Biochemist: The target is the bacterial protein Mlr9303: MTARGYVGSDFDLHQLVNHESREETATALERLLVSDRLAGRMGDRIVAGNARFRGRAGEQVRRDYIEFVLKETDLRIHACDYGWCVFQSETSRCGGEVAPSEAGRSPSVCLECANMVIEARHAPYWRDRRARNEALMPGANRMTAAVLIEAIDQCEYVLNRIGGDDEHI

The starting design is a 64-residue minibinder: QGPKRFLRELALFFFGDDDPSIFKEFEKKLEKFYENGEISDEEYERLRNKIRLFYRFHKELNAD

Predicted structure:
């Protein structure tokens, strides 16, 4: 019994990881579908249409709906530090085919992508990105300053939408 | 990939919109696939039934 027992253990772990991943995905989707503080183009779309998920009927049904969607479709979401990608290759800006391209994705690319959702838990990333760009403004030449201002404006837009600077509202 | 992708598009539509006319549009797309020989009788019936399940969820979510 060389590596065969380990291979069987890998199979069991693979099934366990897939189950936990689906539970985490369903929990994340349920949170997103009831939020009114999202950024990103998919986030804006969810906020525009999500009142039905927040009502009494929605509270009783939305988990069953999400589980039906995850079972019956290839819908998946992909985490990163700055948001969730509700991946669709048809609208992807990063060049991904079955999942986001790590080489092609970035906060600026994903902010323009139809697939991106950003929520309050991503605020630390966006606050840090804003701070890093602000720290580079002193001494920047004209061209560099324009890039920094654009990045800062993106961060402020996101943080305003997700309430990332609102600790007591 | 095809059938699950087709249903994903329907599911994502309802993340941001509750217009029930989309169910007729998806049924027409499915009928066209069937008439063109792109899917089997079995696949057609299965997908049609799933569109109807999406419609039931839509009605339940809008019951309030």
């Amino acid at each position: 019994m060389t590596a065969r027992g380990y291979v069987g253990s890998d199979f069991d772990l693979h099934q366990l990881v897939n189950h936990e991943s689906r539970e985490e995905t369903a929990t994340a989707l349920e949170r997103l579908l009831v939020s009114d503080r999202l950024a990103g183009r998919m986030g804006d779309r969810i906020v525009a249409g999500n009142a039905r998920f927040r009502g009494r009927a929605g509270e009783q049904v939305r988990r069953d709906y999400i589980e039906f969607v995850l079972k019956e479709t290839d819908l998946r979401i992909h985490a990163c530090d700055y948001g969730w990608c509700v991946f669709q290759s048809e609208t992807s800006r990063c060049g991904g085919e079955v999942a986001p391209s790590e080489a092609g994705r970035s906060p600026s690319v994903c902010l323009e992508c139809a697939n991106m959702v950003i929520e309050a838990r991503h605020a630390p990333y966006w606050r840090d990105r804003r701070a890093r760009n602000e720290a580079l403004m002193p001494g920047a030449n004209r061209m560099t300053a324009a890039v920094l201002i654009e990045a800062i404006d993106q961060c402020e837009y996101v943080l305003n939408r997700i309430g990332g600077d609102d600790e007591h509202i | 990939q095809g059938p699950k992708r087709f249903l994903r598009e329907l599911a994502l539509f309802f993340f941001g919109d509750d217009d029930p006319s989309i169910f007729k549009e998806f049924e027409k797309k499915l009928e066209k696939f069937y008439e063109n020989g792109e899917i089997s009788d079995e696949e057609y019936e299965r997908l049609r039934n799933k569109i109807r399940l999406f419609y039931r969820f839509h009605k339940e979510l809008n019951a309030d």

Where do they meet?

Structural biologist: The structures and binding outcomes here are all computed predictions, not assay measurements. The binder's first helix lies along target residues T73, D74 and L75 and reaches a hydrophobic patch around L29, L33 and I46. The following loop passes the target's R52, while the third helix covers its V61, Y65 and F68.

Biochemist: What does D64N do at the binder's C-terminus?

Structural biologist: The aspartate hydrogen-bonds to the backbone of target R56 and A57 and rests against A57. Computed binding stays about level, so the starting design remains the current lead. Asparagine makes no steady contact, suggesting that these terminal interactions contribute little.

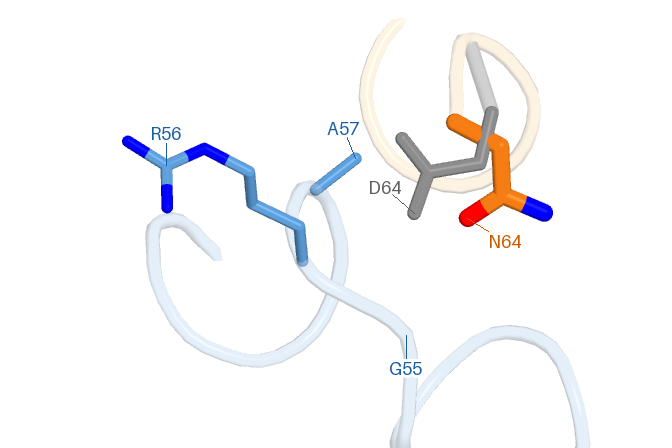
D64N beside target G55, R56 and A57, with the old side chain gray, the new one orange and target residues blue. Each close-up shows one of several predicted models, with close polar atoms joined by dashes; only those that persist from model to model count as bonds in the text.

Biochemist: What about F57Y with H58W, in the third helix?

Structural biologist: F57 lies against target V61, D64, Y65 and F68, while H58 has no steady partner. Computed binding goes up, and this variant becomes the current lead. Tyrosine keeps the same neighbors, and tryptophan has no consistent contact in this model. Binder F14 gains contact with target Y65, while binder D17 loses its backbone hydrogen bond to target R52. Packing may improve, but neither substitution can be credited alone.

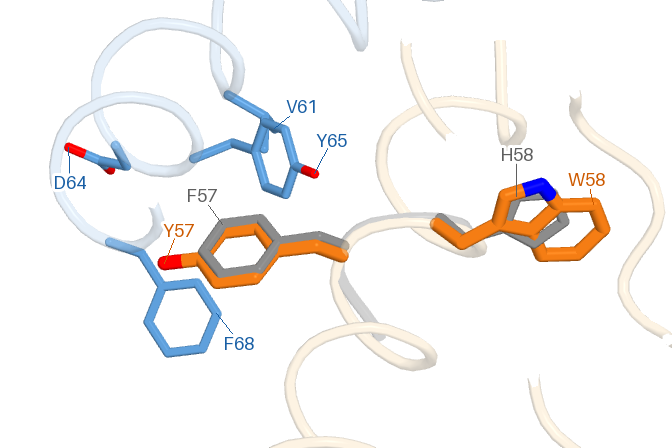
F57Y and H58W with target V61, D64, Y65 and F68.

Biochemist: How does F15M fare in the first helix?

Structural biologist: F15 nestles among target L29, L33 and I46. With methionine, computed binding goes down sharply. Only the L33 contact survives, so a slender, flexible chain probably fills this patch less well than a broad aromatic ring.

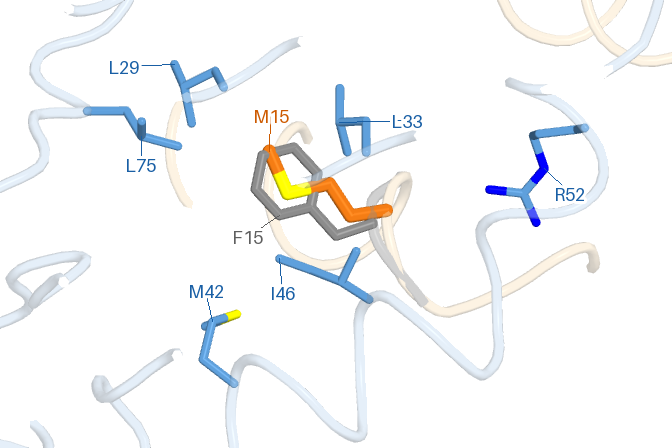
F15M among target L29, L33, M42, I46, R52 and L75.

Biochemist: And L12I together with F15M?

Structural biologist: L12 touches target L75 and Q88 and makes a backbone hydrogen bond to R45, while F15 occupies the hydrophobic patch. Computed binding goes down. Isoleucine keeps leucine's contacts and adds target V86, and methionine reaches target L33 and I46. Binder M15 and D17 gain backbone hydrogen bonds to target R52, while binder A11 loses its own to target Y65. The drop is smaller than with F15M alone, so isoleucine may partly compensate for the missing ring.

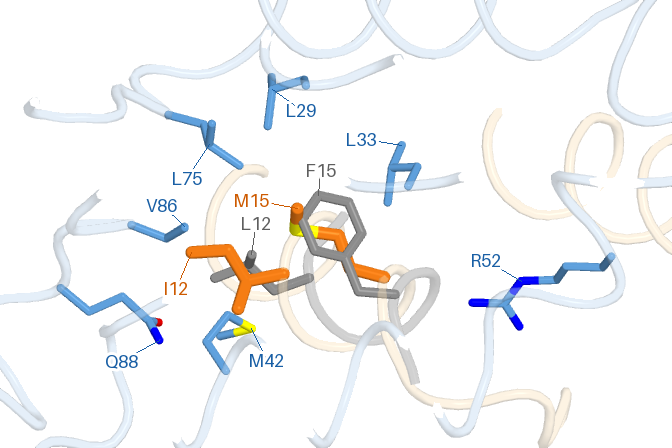
L12I and F15M with target L29, L33, L75, V86 and Q88.

Biochemist: What happens with R8Y and L53I?

Structural biologist: R8 lies along target D74 and L75 and forms salt bridges with D74 and E90. Binder L53 leans on target F68. Computed binding goes down a long way. Isoleucine retains F68, and tyrosine touches target D74, L75 and Q88 and hydrogen-bonds to the F87 backbone. Both salt bridges vanish, however, and binder L12 loses target L75. Removing a positive charge beside two acids is a plausible cause, though L53I could contribute.

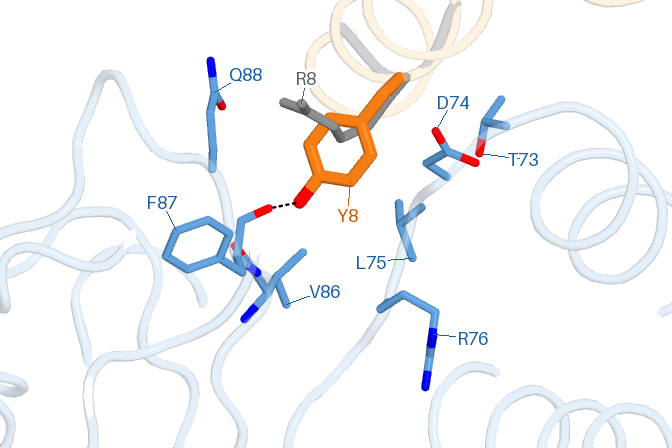
R8Y beside target D74, L75, F87 and Q88.

Biochemist: What does L53F do by itself?

Structural biologist: It replaces that same leucine against target F68, and computed binding goes down steeply. The new ring still meets F68, and binder F15 even gains target M42, so the contacts don't explain the loss.

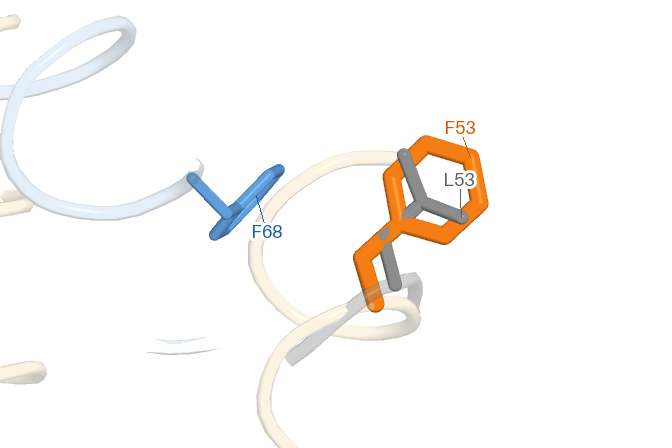
L53F next to target F68.

Biochemist: In the loop, what about D17S with D18S?

Structural biologist: In the current lead, D17 only grazes target R52, whereas D18 forms a salt bridge with it. For this pair, computed binding goes down. Both serines make just glancing contact, and binder Y57 loses target V61. The likeliest cost is the missing negative charge beside the arginine, although the substitutions aren't separated.

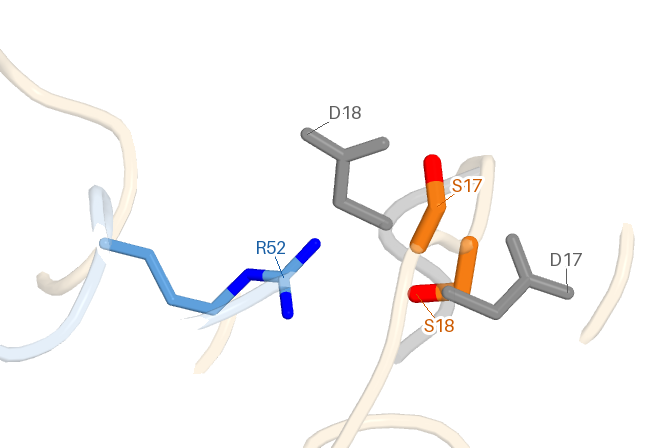
D17S and D18S near target R52.

Biochemist: And G16K, next door?

Structural biologist: G16 sits just within reach of target R45, G49 and R52. Lysine sends computed binding down. It merely brushes R45 and G49, and binder F15 loses target L29. A positive charge may be unwelcome near two arginines, or the turn out of the helix may need glycine's backbone freedom.

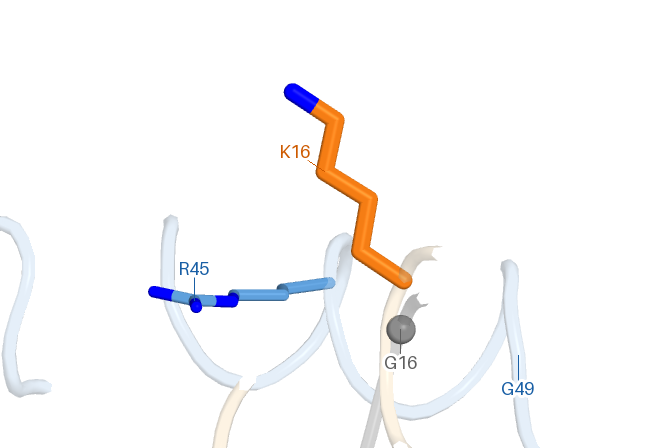
G16K near target R45 and G49.

Biochemist: How does the variant with L12Q and L61I compare?

Structural biologist: L12 meets target R45, L75 and Q88, and L61 sits among target R52, F53, V61 and Y65. Here computed binding goes down. Both replacements keep those partners, but binder R8 loses its salt bridge to target E90, and binder F15 and Y57 lose target L29 and V61, respectively. Added polarity or altered branching may subtly disturb the wider fit.

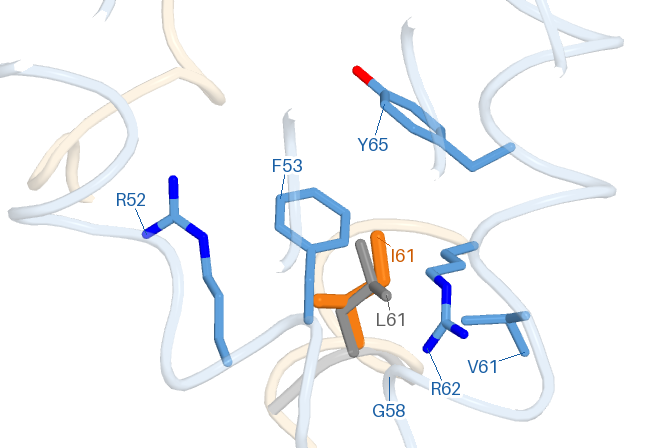
L61I among target R52, F53, V61 and Y65.

Biochemist: What comes of L7I?

Structural biologist: L7 rests on target T73. Computed binding goes down markedly with isoleucine. The T73 contact persists, and new hydrogen bonds form elsewhere to target R52 and E72. However, binder R8 loses its bridge to target E90, and binder F15 loses target L29 and I46. Branching closer to the backbone may change how the first helix sits.

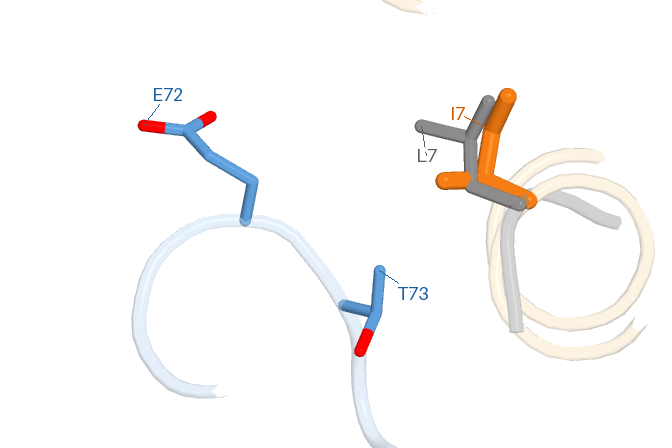
L7I beside target E72 and T73.

Biochemist: What about D17P?

Structural biologist: D17 has only that faint contact with target R52. Computed binding goes up, making this the current lead, with F57Y and H58W carried along. Proline settles against target A48. It probably offers a small nonpolar contact and stiffens the loop, while leaving binder D18 available to pair with target R52.

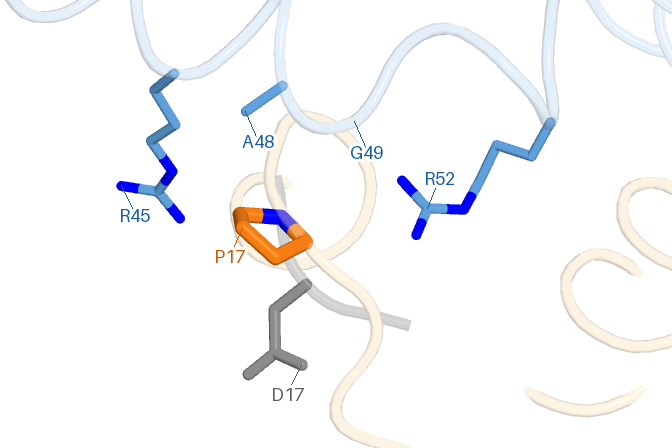
D17P with target R45, A48, G49 and R52.

Biochemist: How do F15M and L53R behave together?

Structural biologist: F15 now contacts target L29, L33, I46 and L75, and L53 touches target F68. Computed binding goes down. Methionine reaches only target L33 and Y65, while arginine keeps F68 and adds a salt bridge to target D64. Binder W58, which touches target R52 in the current lead, loses that contact. The new bridge may offset some of the lost aromatic packing, but L53R isn't seen alone.

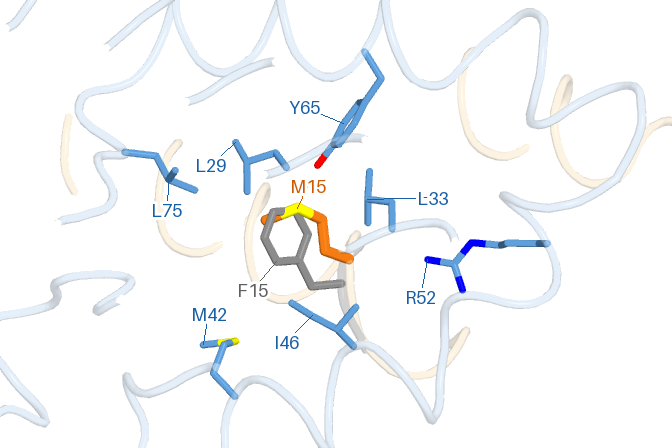
F15M amid target L29, L33, I46, Y65 and L75.

Biochemist: And K4V paired with F15M?

Structural biologist: K4 lies across target T73 and D74, and F15 fills its usual patch. This time computed binding goes far down. Valine keeps lysine's partners, but methionine loses target L29 and L75. The missing ring is again a likely cause, and removing a positive charge near target D74 may add to it.

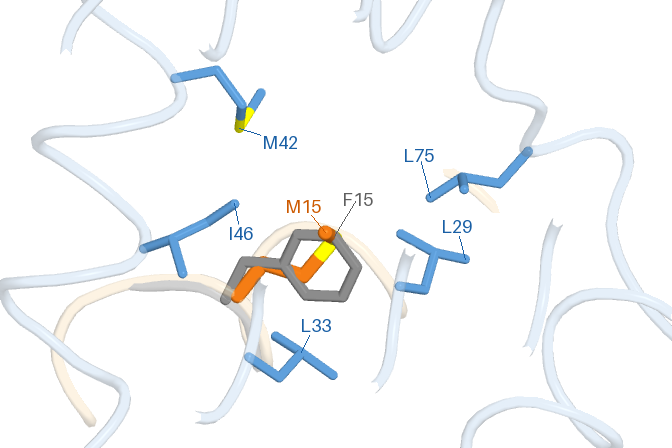
F15M with target L29, L33, M42, I46 and L75.

Biochemist: What does L12I do alone?

Structural biologist: L12 has its backbone hydrogen bond to target R45 and its side chain against L75 and Q88. Computed binding is essentially unchanged, so the current lead keeps leucine. Isoleucine preserves those contacts, though binder F15 loses target I46. This points to F15M as the liability in their earlier pairing.

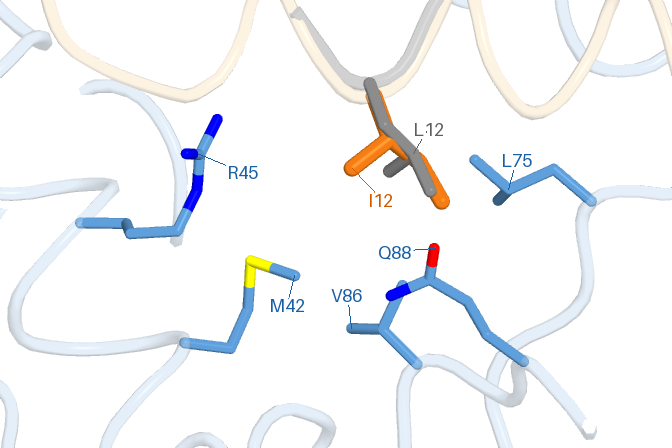
L12I near target M42, R45, L75, V86 and Q88.

Biochemist: What about K4L with L61V?

Structural biologist: K4 touches target T73 and D74, and L61 contacts target R52, F53, V61 and Y65. Computed binding goes down heavily. The new leucine retains only D74, and valine reaches just target A51 and R52. Binder L7, L10 and A11 now meet target F68, while binder F15 loses target L29. Valine may be too short to maintain the original packing, though either substitution could drive the rearrangement.

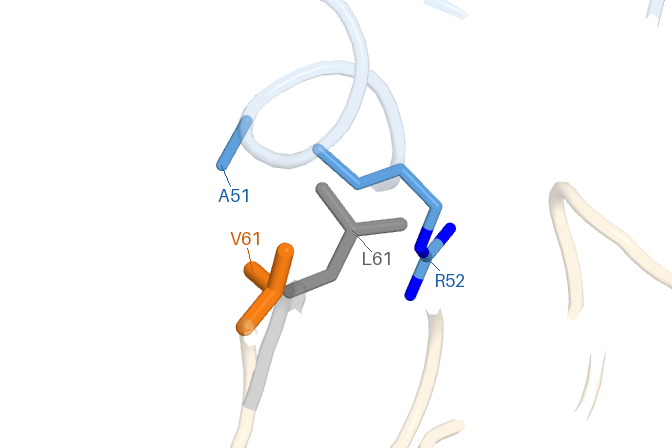
L61V near target A51 and R52, with the old binder laid onto the new pose.

Biochemist: How does F15K with L61S turn out?

Structural biologist: F15 covers the target patch around L29 and I46, and L61 the one around target F53 and Y65. Computed binding goes down by a wide margin, and the binder shifts position. Lysine touches only target G49, and serine only target R52. Polar replacements presumably remove two hydrophobic anchors at once.

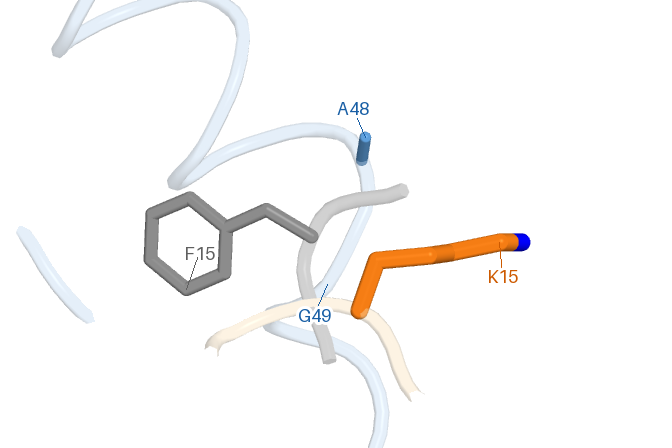
F15K near target A48 and G49, with the old binder laid onto the new pose.

Biochemist: And E60L?

Structural biologist: E60 leans against target V61. Computed binding hardly moves, and the current lead stands. Leucine touches the same valine and nothing new, so extra hydrophobicity seems to offer little here.

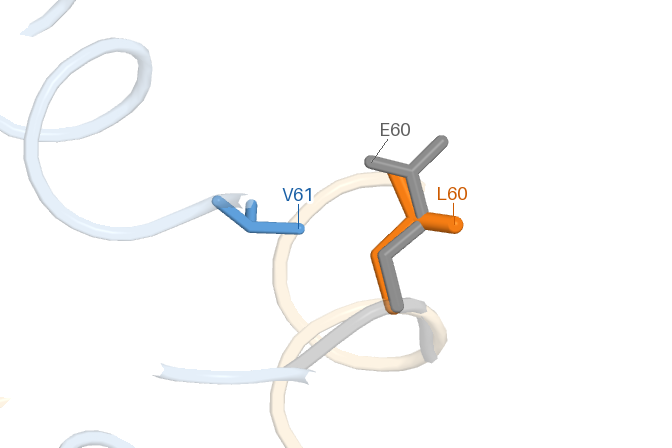
E60L beside target V61.

Biochemist: Which design comes out best overall?

Structural biologist: The one carrying D17P, F57Y and H58W, whose computed binding is far above the starting design's and whose interface is confidently predicted: QGPKRFLRELALFFFGPDDPSIFKEFEKKLEKFYENGEISDEEYERLRNKIRLFYRYWKELNAD

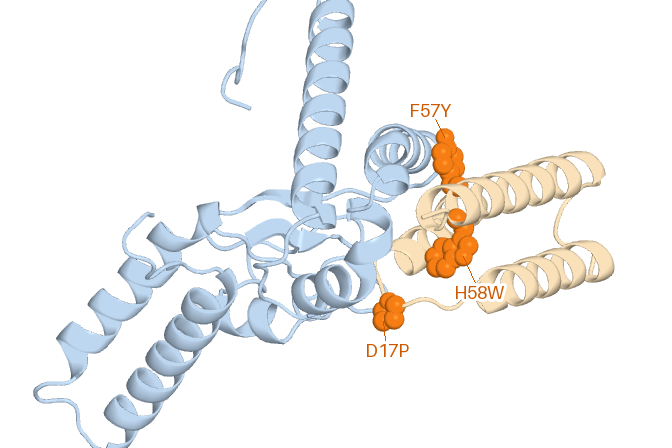
The final complex, with the target pale blue, the binder pale orange and side chains that differ from the start as orange spheres.

Biochemist: So what does this target want from a binder?

Structural biologist: The predictions favor well-fitted hydrophobic anchors flanked by complementary charges. The clearest case is an aromatic ring at binder position 15, facing target L29, L33, I46 and L75. Leucine is favored at 7 against target T73 and at 53 against target F68. Paired substitutions also suggest keeping leucine at 61, arginine at 8 for target D74 and E90, and aspartate at 18 for target R52. The loop does best with glycine at 16 and proline at 17, and the third helix with Y57 and W58 together.

Binder positions 12, 60 and 64 tolerate isoleucine, leucine and asparagine, respectively, without predicted gain. The models argue against shrinking the anchors or making them polar, placing lysine at 16 near the target's arginines, and assuming that hydrophobic residues are interchangeable: L7I and L53F keep their immediate partners yet lose a great deal of computed binding.